Biochemist: What surface does this minibinder cover on its target, the Roseobacteraceae transcriptional regulator BetI?

Target: MTDPDSAILDAAVRIFVRYGMRRATMADIAEEAGLSRQTLYDRFGGKDGIVVASIRHLGDVTCDRVQAGWTEAPGLAARLDIYFRIAVLEVFDMLQASPDADDVLAGQGPAAQQAARDAERRKRAMIADMLRETVPDLPPDVPNRDEIAGFVTSAAAQAKYSMTDRADLTIFLATLKAATLALTRTAL

Starting binder: SRRRRRRRRRLYRFLSESFSRLGLDFEEFAAEVGIASEDALDSEDVDDDENYQKMKNVLFLLLLAS

The two are predicted to dock like this:
């Protein structure tokens, strides 16, 4: 049962919000969680461990929301629309909501960078699983489902950070969708 | 300034909408971490810099989790 870890990670998130991830200390988190520093170290190995765990604790929300939307969407085309809206366009909008968000992202340490890579791996795995469901008969002359998933998720992730115009991003995503449907021989 | 207040209110609303999409209550969370309510953002008594920094910290965590 992870109920105690959930409460600890909620406390860590509050501390990260109050003080920022860089200035937050194990002592701050321990006090907020109602635990000794030693207990916290034993469970998470230090501040970097708590950072990674906290982001993972939050980070399944994008994948969970995408999967929830997919239960009501029958095919690959509709599922790609949902994925691009939640995982790409909403994140693009978050980046636009604060002019200094790019600076904050660029200044992050190894733990935050590891958490970001983990999130991308989860998205790739989720898209690969979705392709197994929606494209049961993949043509033998195209890349496998994991390779297609990697292409789709990597191209989409690059676009949301590199583009500055939402209309251009929307066109890019429509093109990526069309290419994926063509590659998998899926009707629009 | 009015430009700063509009920008900060826009961020507040964005975070509130983001939490709602996640099935979470941003106002409840904001109270727990000491982020001023939307109505209080119009008050000159709010520490604008500290409040804004906390909202940016929330945005940053959401970006890392996305």
């Amino acid at each position: 049962m992870t109920d105690p870890d959930s409460a600890i990670l909620d406390a860590a998130v509050r501390i990260f919000v109050r003080y920022g991830m860089r200035r937050a200390t194990m002592a701050d988190i321990a006090e907020e969680a109602g635990l000794s520093r030693q207990t916290l170290y034993d469970r998470f190995g230090g501040k970097d461990g708590i950072v990674v765990a906290s982001i993972r604790h939050l980070g399944d929300v994008t994948c969970d929301r995408v999967q929830a939307g997919w239960t009501e969407a029958p095919g690959l085309a509709a599922r790609l629309d949902i994925y691009f809206r939640i995982a790409v366009l909403e994140v693009f909008d978050m980046l636009q909501a604060s002019p200094d968000a790019d600076d904050v992202l660029a200044g992050q340490g190894p733990a935050a960078q590891q958490a970001a890579r983990d999130a991308e791996r989860r998205k790739r795995a989720m898209i690969a699983d979705m392709l197994r469901e929606t494209v049961p008969d993949l043509p033998p002359d195209v890349p496998n489902r994991d390779e297609i998933a990697g292409f789709v998720t990597s191209a989409a992730a690059q676009a949301k950070y590199s583009m500055t115009d939402r209309a251009d991003l929307t066109i890019f995503l429509a093109t990526l969708k069309a290419a994926t449907l063509a590659l998998t021989r899926t009707a629009l | 300034s009015r430009r700063r207040r509009r920008r900060r209110r826009r961020l507040y609303r964005f975070l509130s909408e983001s939490f709602s999409r996640l099935g979470l209550d941003f106002e409840e969370f904001a109270a727990e971490v000491g982020i001023a309510s939307e109505d209080a953002l119009d008050s000159e008594d709010v520490d604008d810099d500290e409040n804004y920094q906390k909202m940016k910290n929330v945005l940053f965590l959401l970006l890392l989790a996305s």

Structural biologist: A largely helical, hydrophobic patch with charged residues alongside, engaged mainly by the binder's fourth helix. Every structure and binding outcome here is computed rather than measured.

Biochemist: Call the best design so far the template. Its L61 rests against target F16. With L61→S, which way would binding move?

Structural biologist: Sharply downward, most likely. No reliable pose emerges, perhaps because small, polar serine cannot replace leucine's hydrophobic packing.

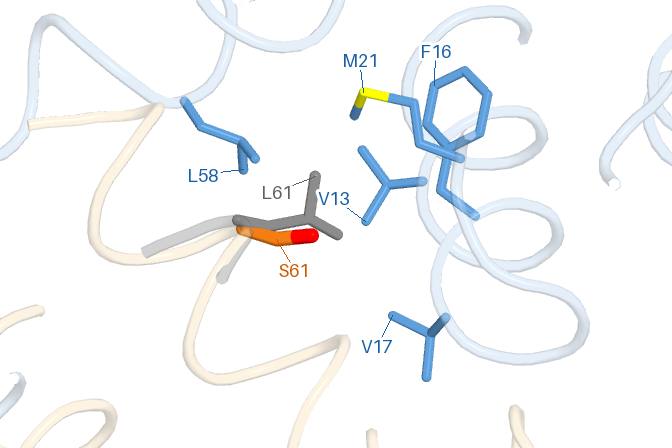
L61→S overlaid on the template's pose near target F16, with the old side chain gray, the new orange and target residues blue. Each close-up shows one of several predicted models, with close polar atoms joined by dashes; the text counts only contacts that most of the models share.

Biochemist: Binder R7 touches target P99, E32 meets R14 and R18, and A65 touches L58. Should R7→A, E32→V and A65→D increase affinity?

Structural biologist: No; a large decrease is expected, with no dependable pose. Charge beside target L58 may hurt, but no substitution is isolated.

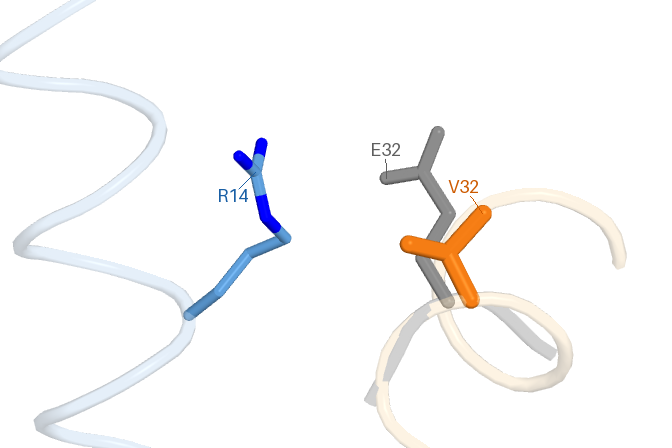
E32→V overlaid on the template's pose near target R14.

Biochemist: Binder N57 touches target V17 and hydrogen-bonds to its backbone. N57→Q?

Structural biologist: Decline, predicted to be large. Glutamine touches target F16 and V17 without that bond, and binder L61 loses F16. The extra length probably misplaces the amide.

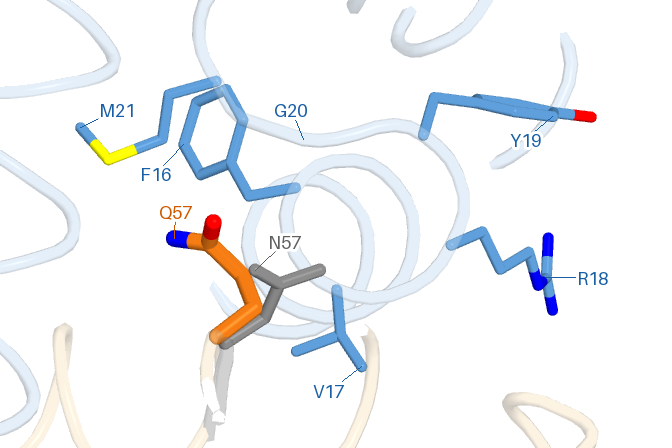
N57→Q near target F16 and V17.

Biochemist: Binder V33 touches target R14 and V17, K56 pairs with D100, and L61 meets F16. Where would V33→Q, K56→E and L61→I take binding?

Structural biologist: Far downward, most likely. Q33 and I61 keep their partners, while E56 hydrogen-bonds to target S98 but sits near negative D100. Repulsion may contribute, as may lost contacts with target V13 and R18.

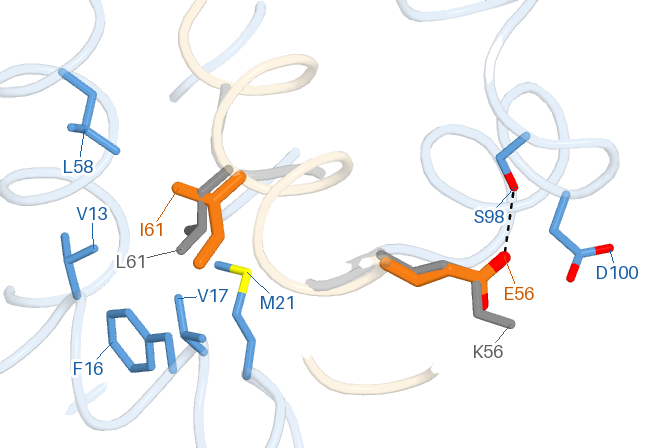
L61→I and K56→E near target F16, S98 and D100.

Biochemist: Binder N57 bonds to target V17; F60 touches M21, V104, L105 and Q108; L64 touches M21, I55 and A112. Should N57→V, F60→I and L64→W raise affinity?

Structural biologist: No; a steep drop is expected. Tryptophan adds target L105 and Q108, but I60 keeps only V104. The backbone bond and binder L61's contact with F16 vanish again, which may matter.

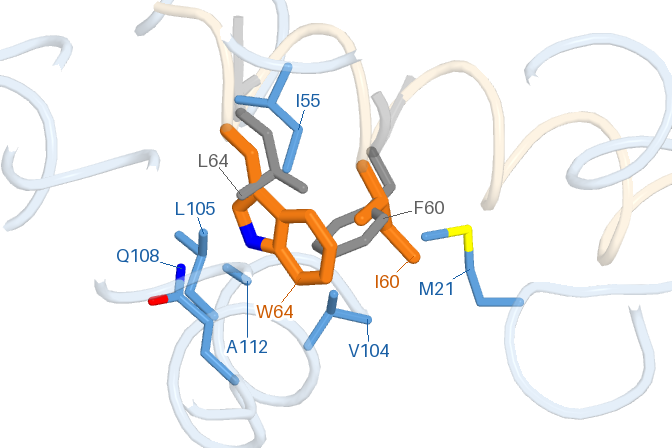
L64→W and F60→I near target M21, V104 and L105.

Biochemist: Binder S20 has no steady partner, F60 has those same neighbours, and L63 touches target M94, L95 and L105. A verdict on S20→A, F60→I and L63→I?

Structural biologist: Improvement, as predicted; this becomes the template. I60 touches target V104 and Q108, and I63 keeps M94 and L95. Binder L61 gains M21 and L59 gains A97, while L64 trades A112 for L105. The helix may settle better, though no single substitution earns the credit.

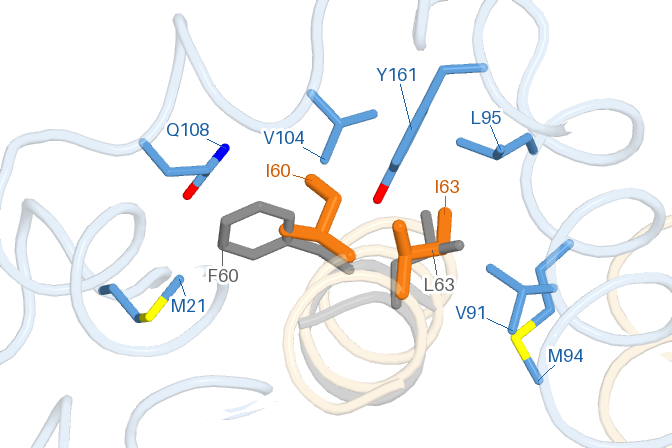
L63→I and F60→I near target M94, L95 and V104.

Biochemist: Binder A65 now nestles against target I55 and L58. Which way would A65→F move binding?

Structural biologist: Steeply downward, the prediction says, with no convincing pose. There is probably no room for a ring.

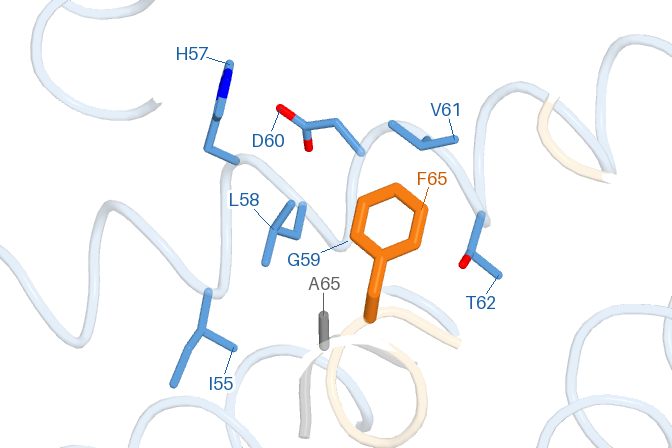
A65→F overlaid on the template's pose near target I55 and L58.

Biochemist: Binder F14 touches target D93, M94 and A97; K56 pairs with D100; L64 touches I55, L105 and Q108. Should F14→Y, K56→N and L64→F increase affinity?

Structural biologist: No; a decrease is expected. F64 adds target M21, A112 and A116, but Y14 loses M94, and N56 trades the salt bridge for a hydrogen bond to S98. Wider contact apparently does not guarantee better fit.

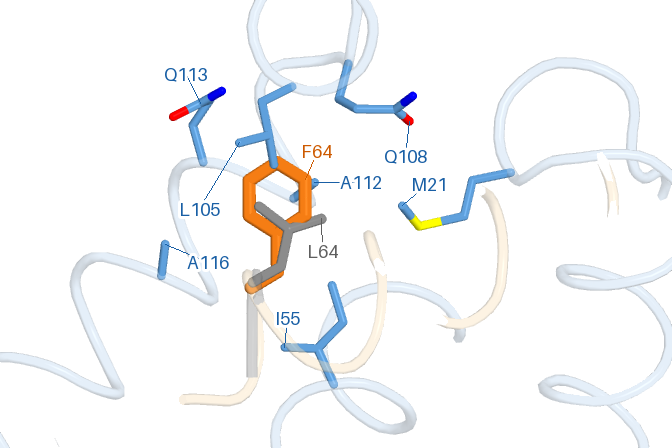
L64→F near target M21, A112 and A116.

Biochemist: Binder R21 forms a salt bridge with target E90. The consequence of R21→L?

Structural biologist: None to speak of is predicted, so the template stays. The bridge goes, but a backbone hydrogen bond to target R65 may compensate.

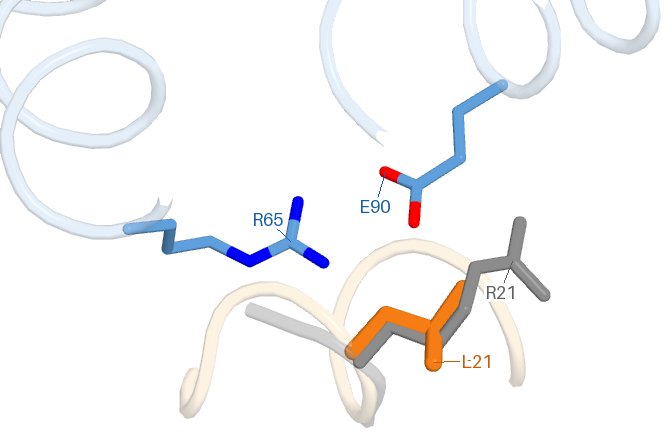
R21→L near target R65 and E90.

Biochemist: Binder L61 lies against target F16 and M21. Where would L61→W send binding?

Structural biologist: Far downward, most likely, without a trustworthy pose. Taken with serine, this suggests a site needing a medium-sized hydrophobic side chain.

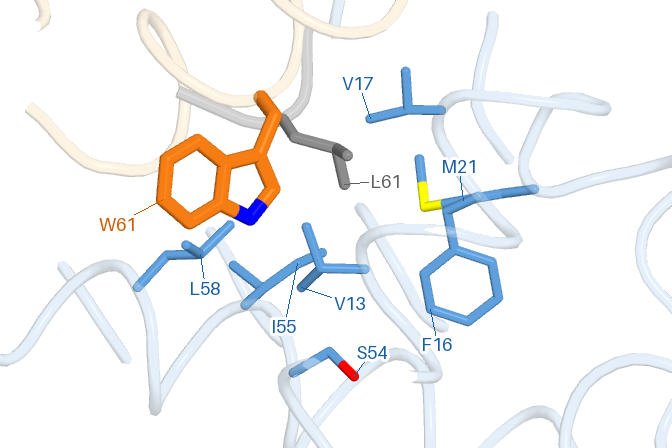
L61→W overlaid on the template's pose near target F16 and M21.

Biochemist: Binder V33 touches target R14 and V17, K54 touches V17 and R18, and L61 touches F16 and M21. Should V33→H, K54→F and L61→S strengthen binding?

Structural biologist: No; a large decrease is expected, and the pose is uncertain. L61→S was damaging alone, so it may suffice here.

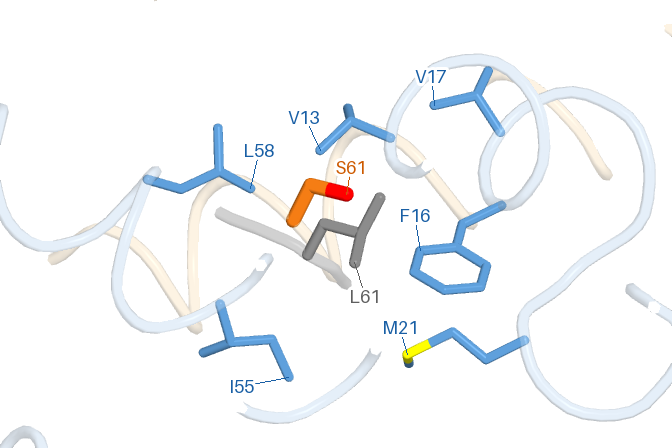
L61→S overlaid on the template's pose near target F16, V17 and M21.

Biochemist: Binder L62 touches target M94. A verdict on the effect of L62→W?

Structural biologist: Negligible, by prediction, so leucine stays. Tryptophan adds target L58 and V61, and binder S66 hydrogen-bonds to T62. The contacts don't explain the flat result.

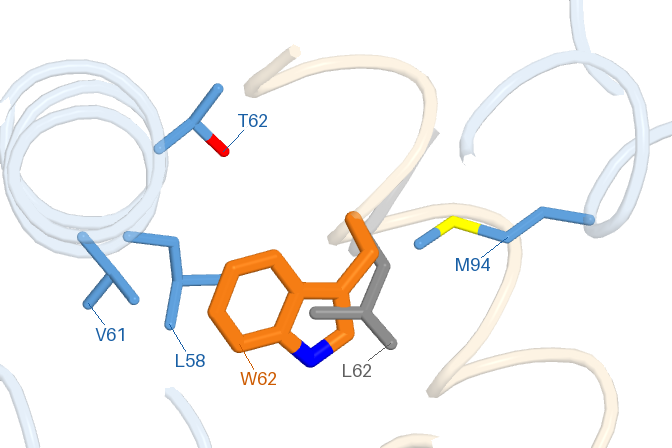
L62→W near target L58, V61 and M94.

Biochemist: Binder N57 still bonds to target V17's backbone. Which direction with N57→S?

Structural biologist: Downward, most likely. Serine only grazes V17, and binder L61 loses target F16. Serine seems too short for the bond, as glutamine seemed too long.

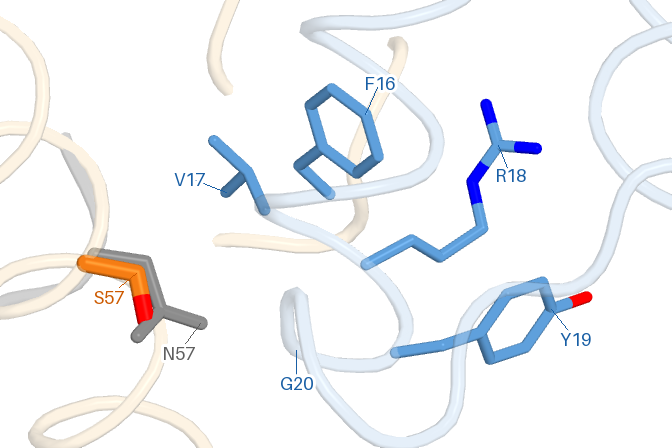
N57→S near target F16 and V17.

Biochemist: Binder K56 pairs with target D100. Should K56→G increase affinity?

Structural biologist: No; a decrease is expected. Glycine offers no steady contact in exchange for the bridge and may also loosen the helix.

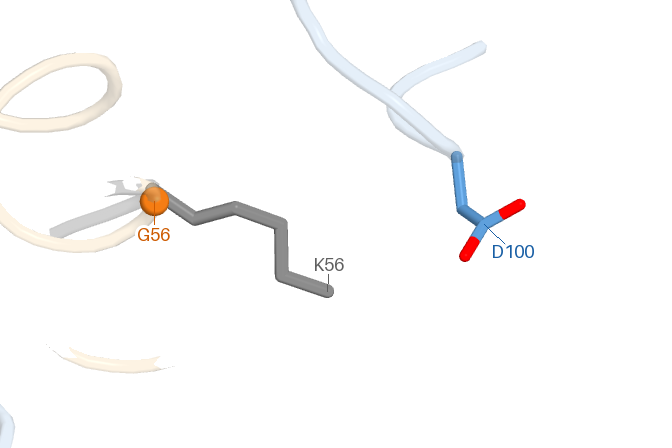
K56→G near target D100.

Biochemist: Binder F14 touches target D93, M94 and A97; F29 touches V17; L59 touches M94, A97 and S98. Briefly, the effect of F14→T, F29→M and L59→A?

Structural biologist: Essentially none is predicted; the template stands. T14 and A59 keep target M94, while M29 brushes V13 and V17. Binder L11 and L15 now reach A97 and M94 respectively, possibly compensating.

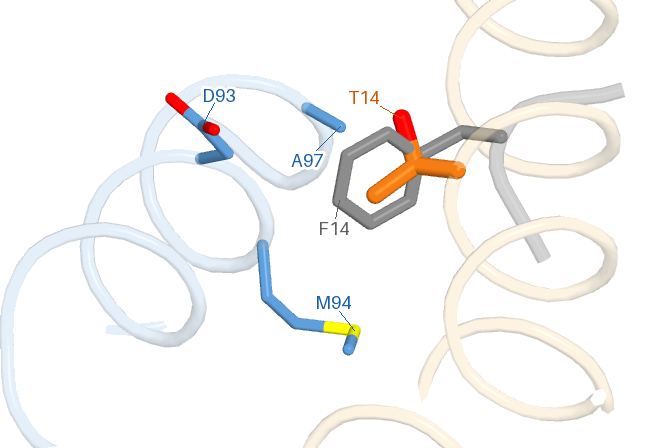
F14→T near target D93, M94 and A97.

Biochemist: Binder L22 only skims target V61 and R65. Where would L22→M move binding?

Structural biologist: Upward, most likely, and this becomes the template. Methionine settles against both, probably through its longer, flexible reach, and binder S66 gains a hydrogen bond to target T62.

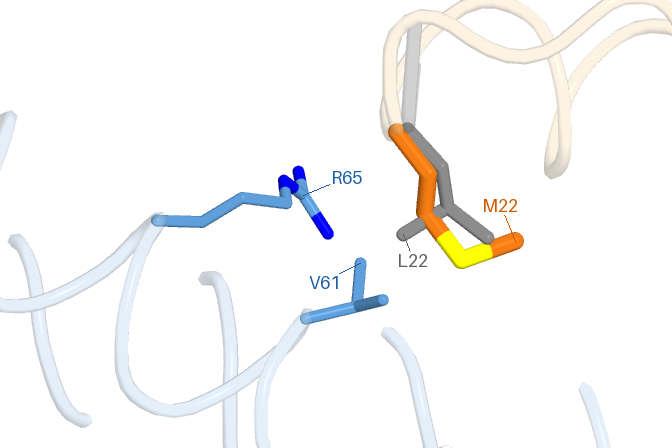
L22→M near target V61 and R65.

Biochemist: Here binder R21 pairs with target E90 and makes a backbone bond to the similarly charged R65. Should R21→L now raise affinity?

Structural biologist: No; little change is expected, and arginine stays. The backbone bond persists, and losing repulsion may offset losing attraction.

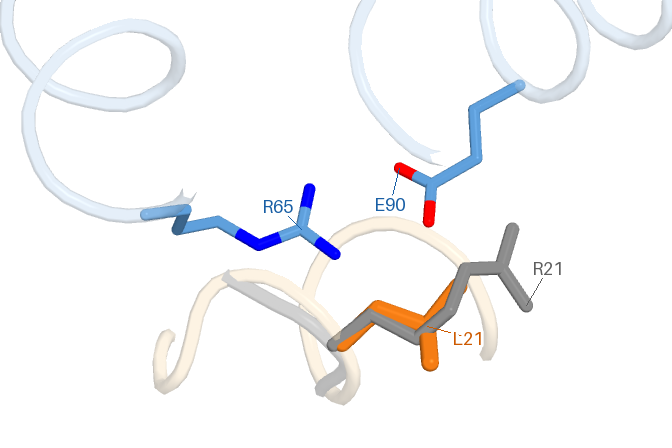
R21→L beside target R65 and E90.

Biochemist: Binder S18 lacks a steady partner, R21 meets target R65 and E90, and K56 pairs with D100. The effect of S18→Q, R21→L and K56→Q?

Structural biologist: Neutral, by prediction, so none is kept. Q18 grazes target E90 and M94, L21 retains the backbone bond, and binder Q56 and Y52 hydrogen-bond to target S98. These contacts may make up for the lost bridges.

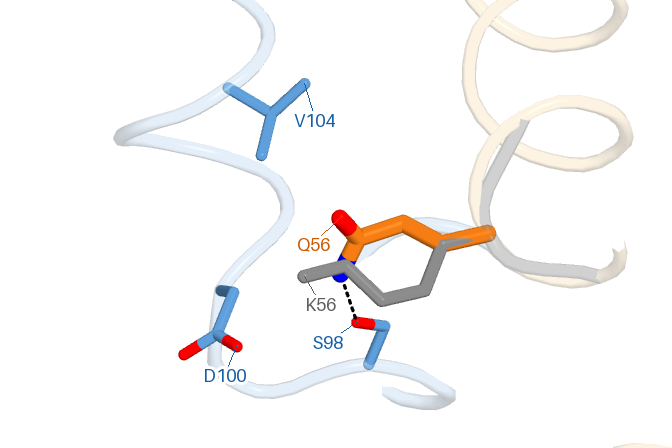
K56→Q near target S98 and D100.

Biochemist: Which design comes out best?

Structural biologist: The one carrying S20→A, L22→M, F60→I and L63→I. It is predicted to be far better than the start, with a confidently modelled interface.

Its sequence: SRRRRRRRRRLYRFLSESFARMGLDFEEFAAEVGIASEDALDSEDVDDDENYQKMKNVLILLILAS

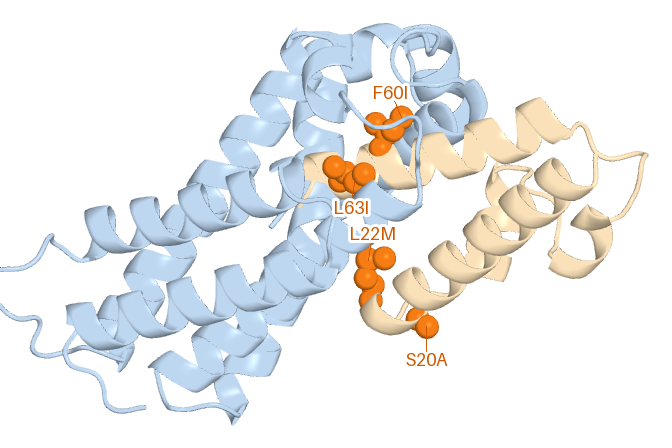
The final complex, target pale blue and binder pale orange, with side chains that differ from the start as orange spheres.

Biochemist: What does this target want from a binder?

Structural biologist: The predictions favor a closely fitted, hydrophobic fourth helix: leucine at 61 against target F16 and M21, small alanine at 65 against I55 and L58, and asparagine at 57 bonding to V17's backbone. Isoleucines at 60 and 63 are favored as a set with alanine at 20, and methionine at 22 extends the packing to target V61 and R65.

Lysine at binder position 56 suits target D100, although glutamine passes alongside other substitutions. Binder positions 21 and 62 tolerate the replacements tried, as do 14, 29 and 59 together. The predictions argue against serine or tryptophan at 61, bulk at 65, replacing N57, glycine at 56 and, less certainly, negative charge at 56 or 65.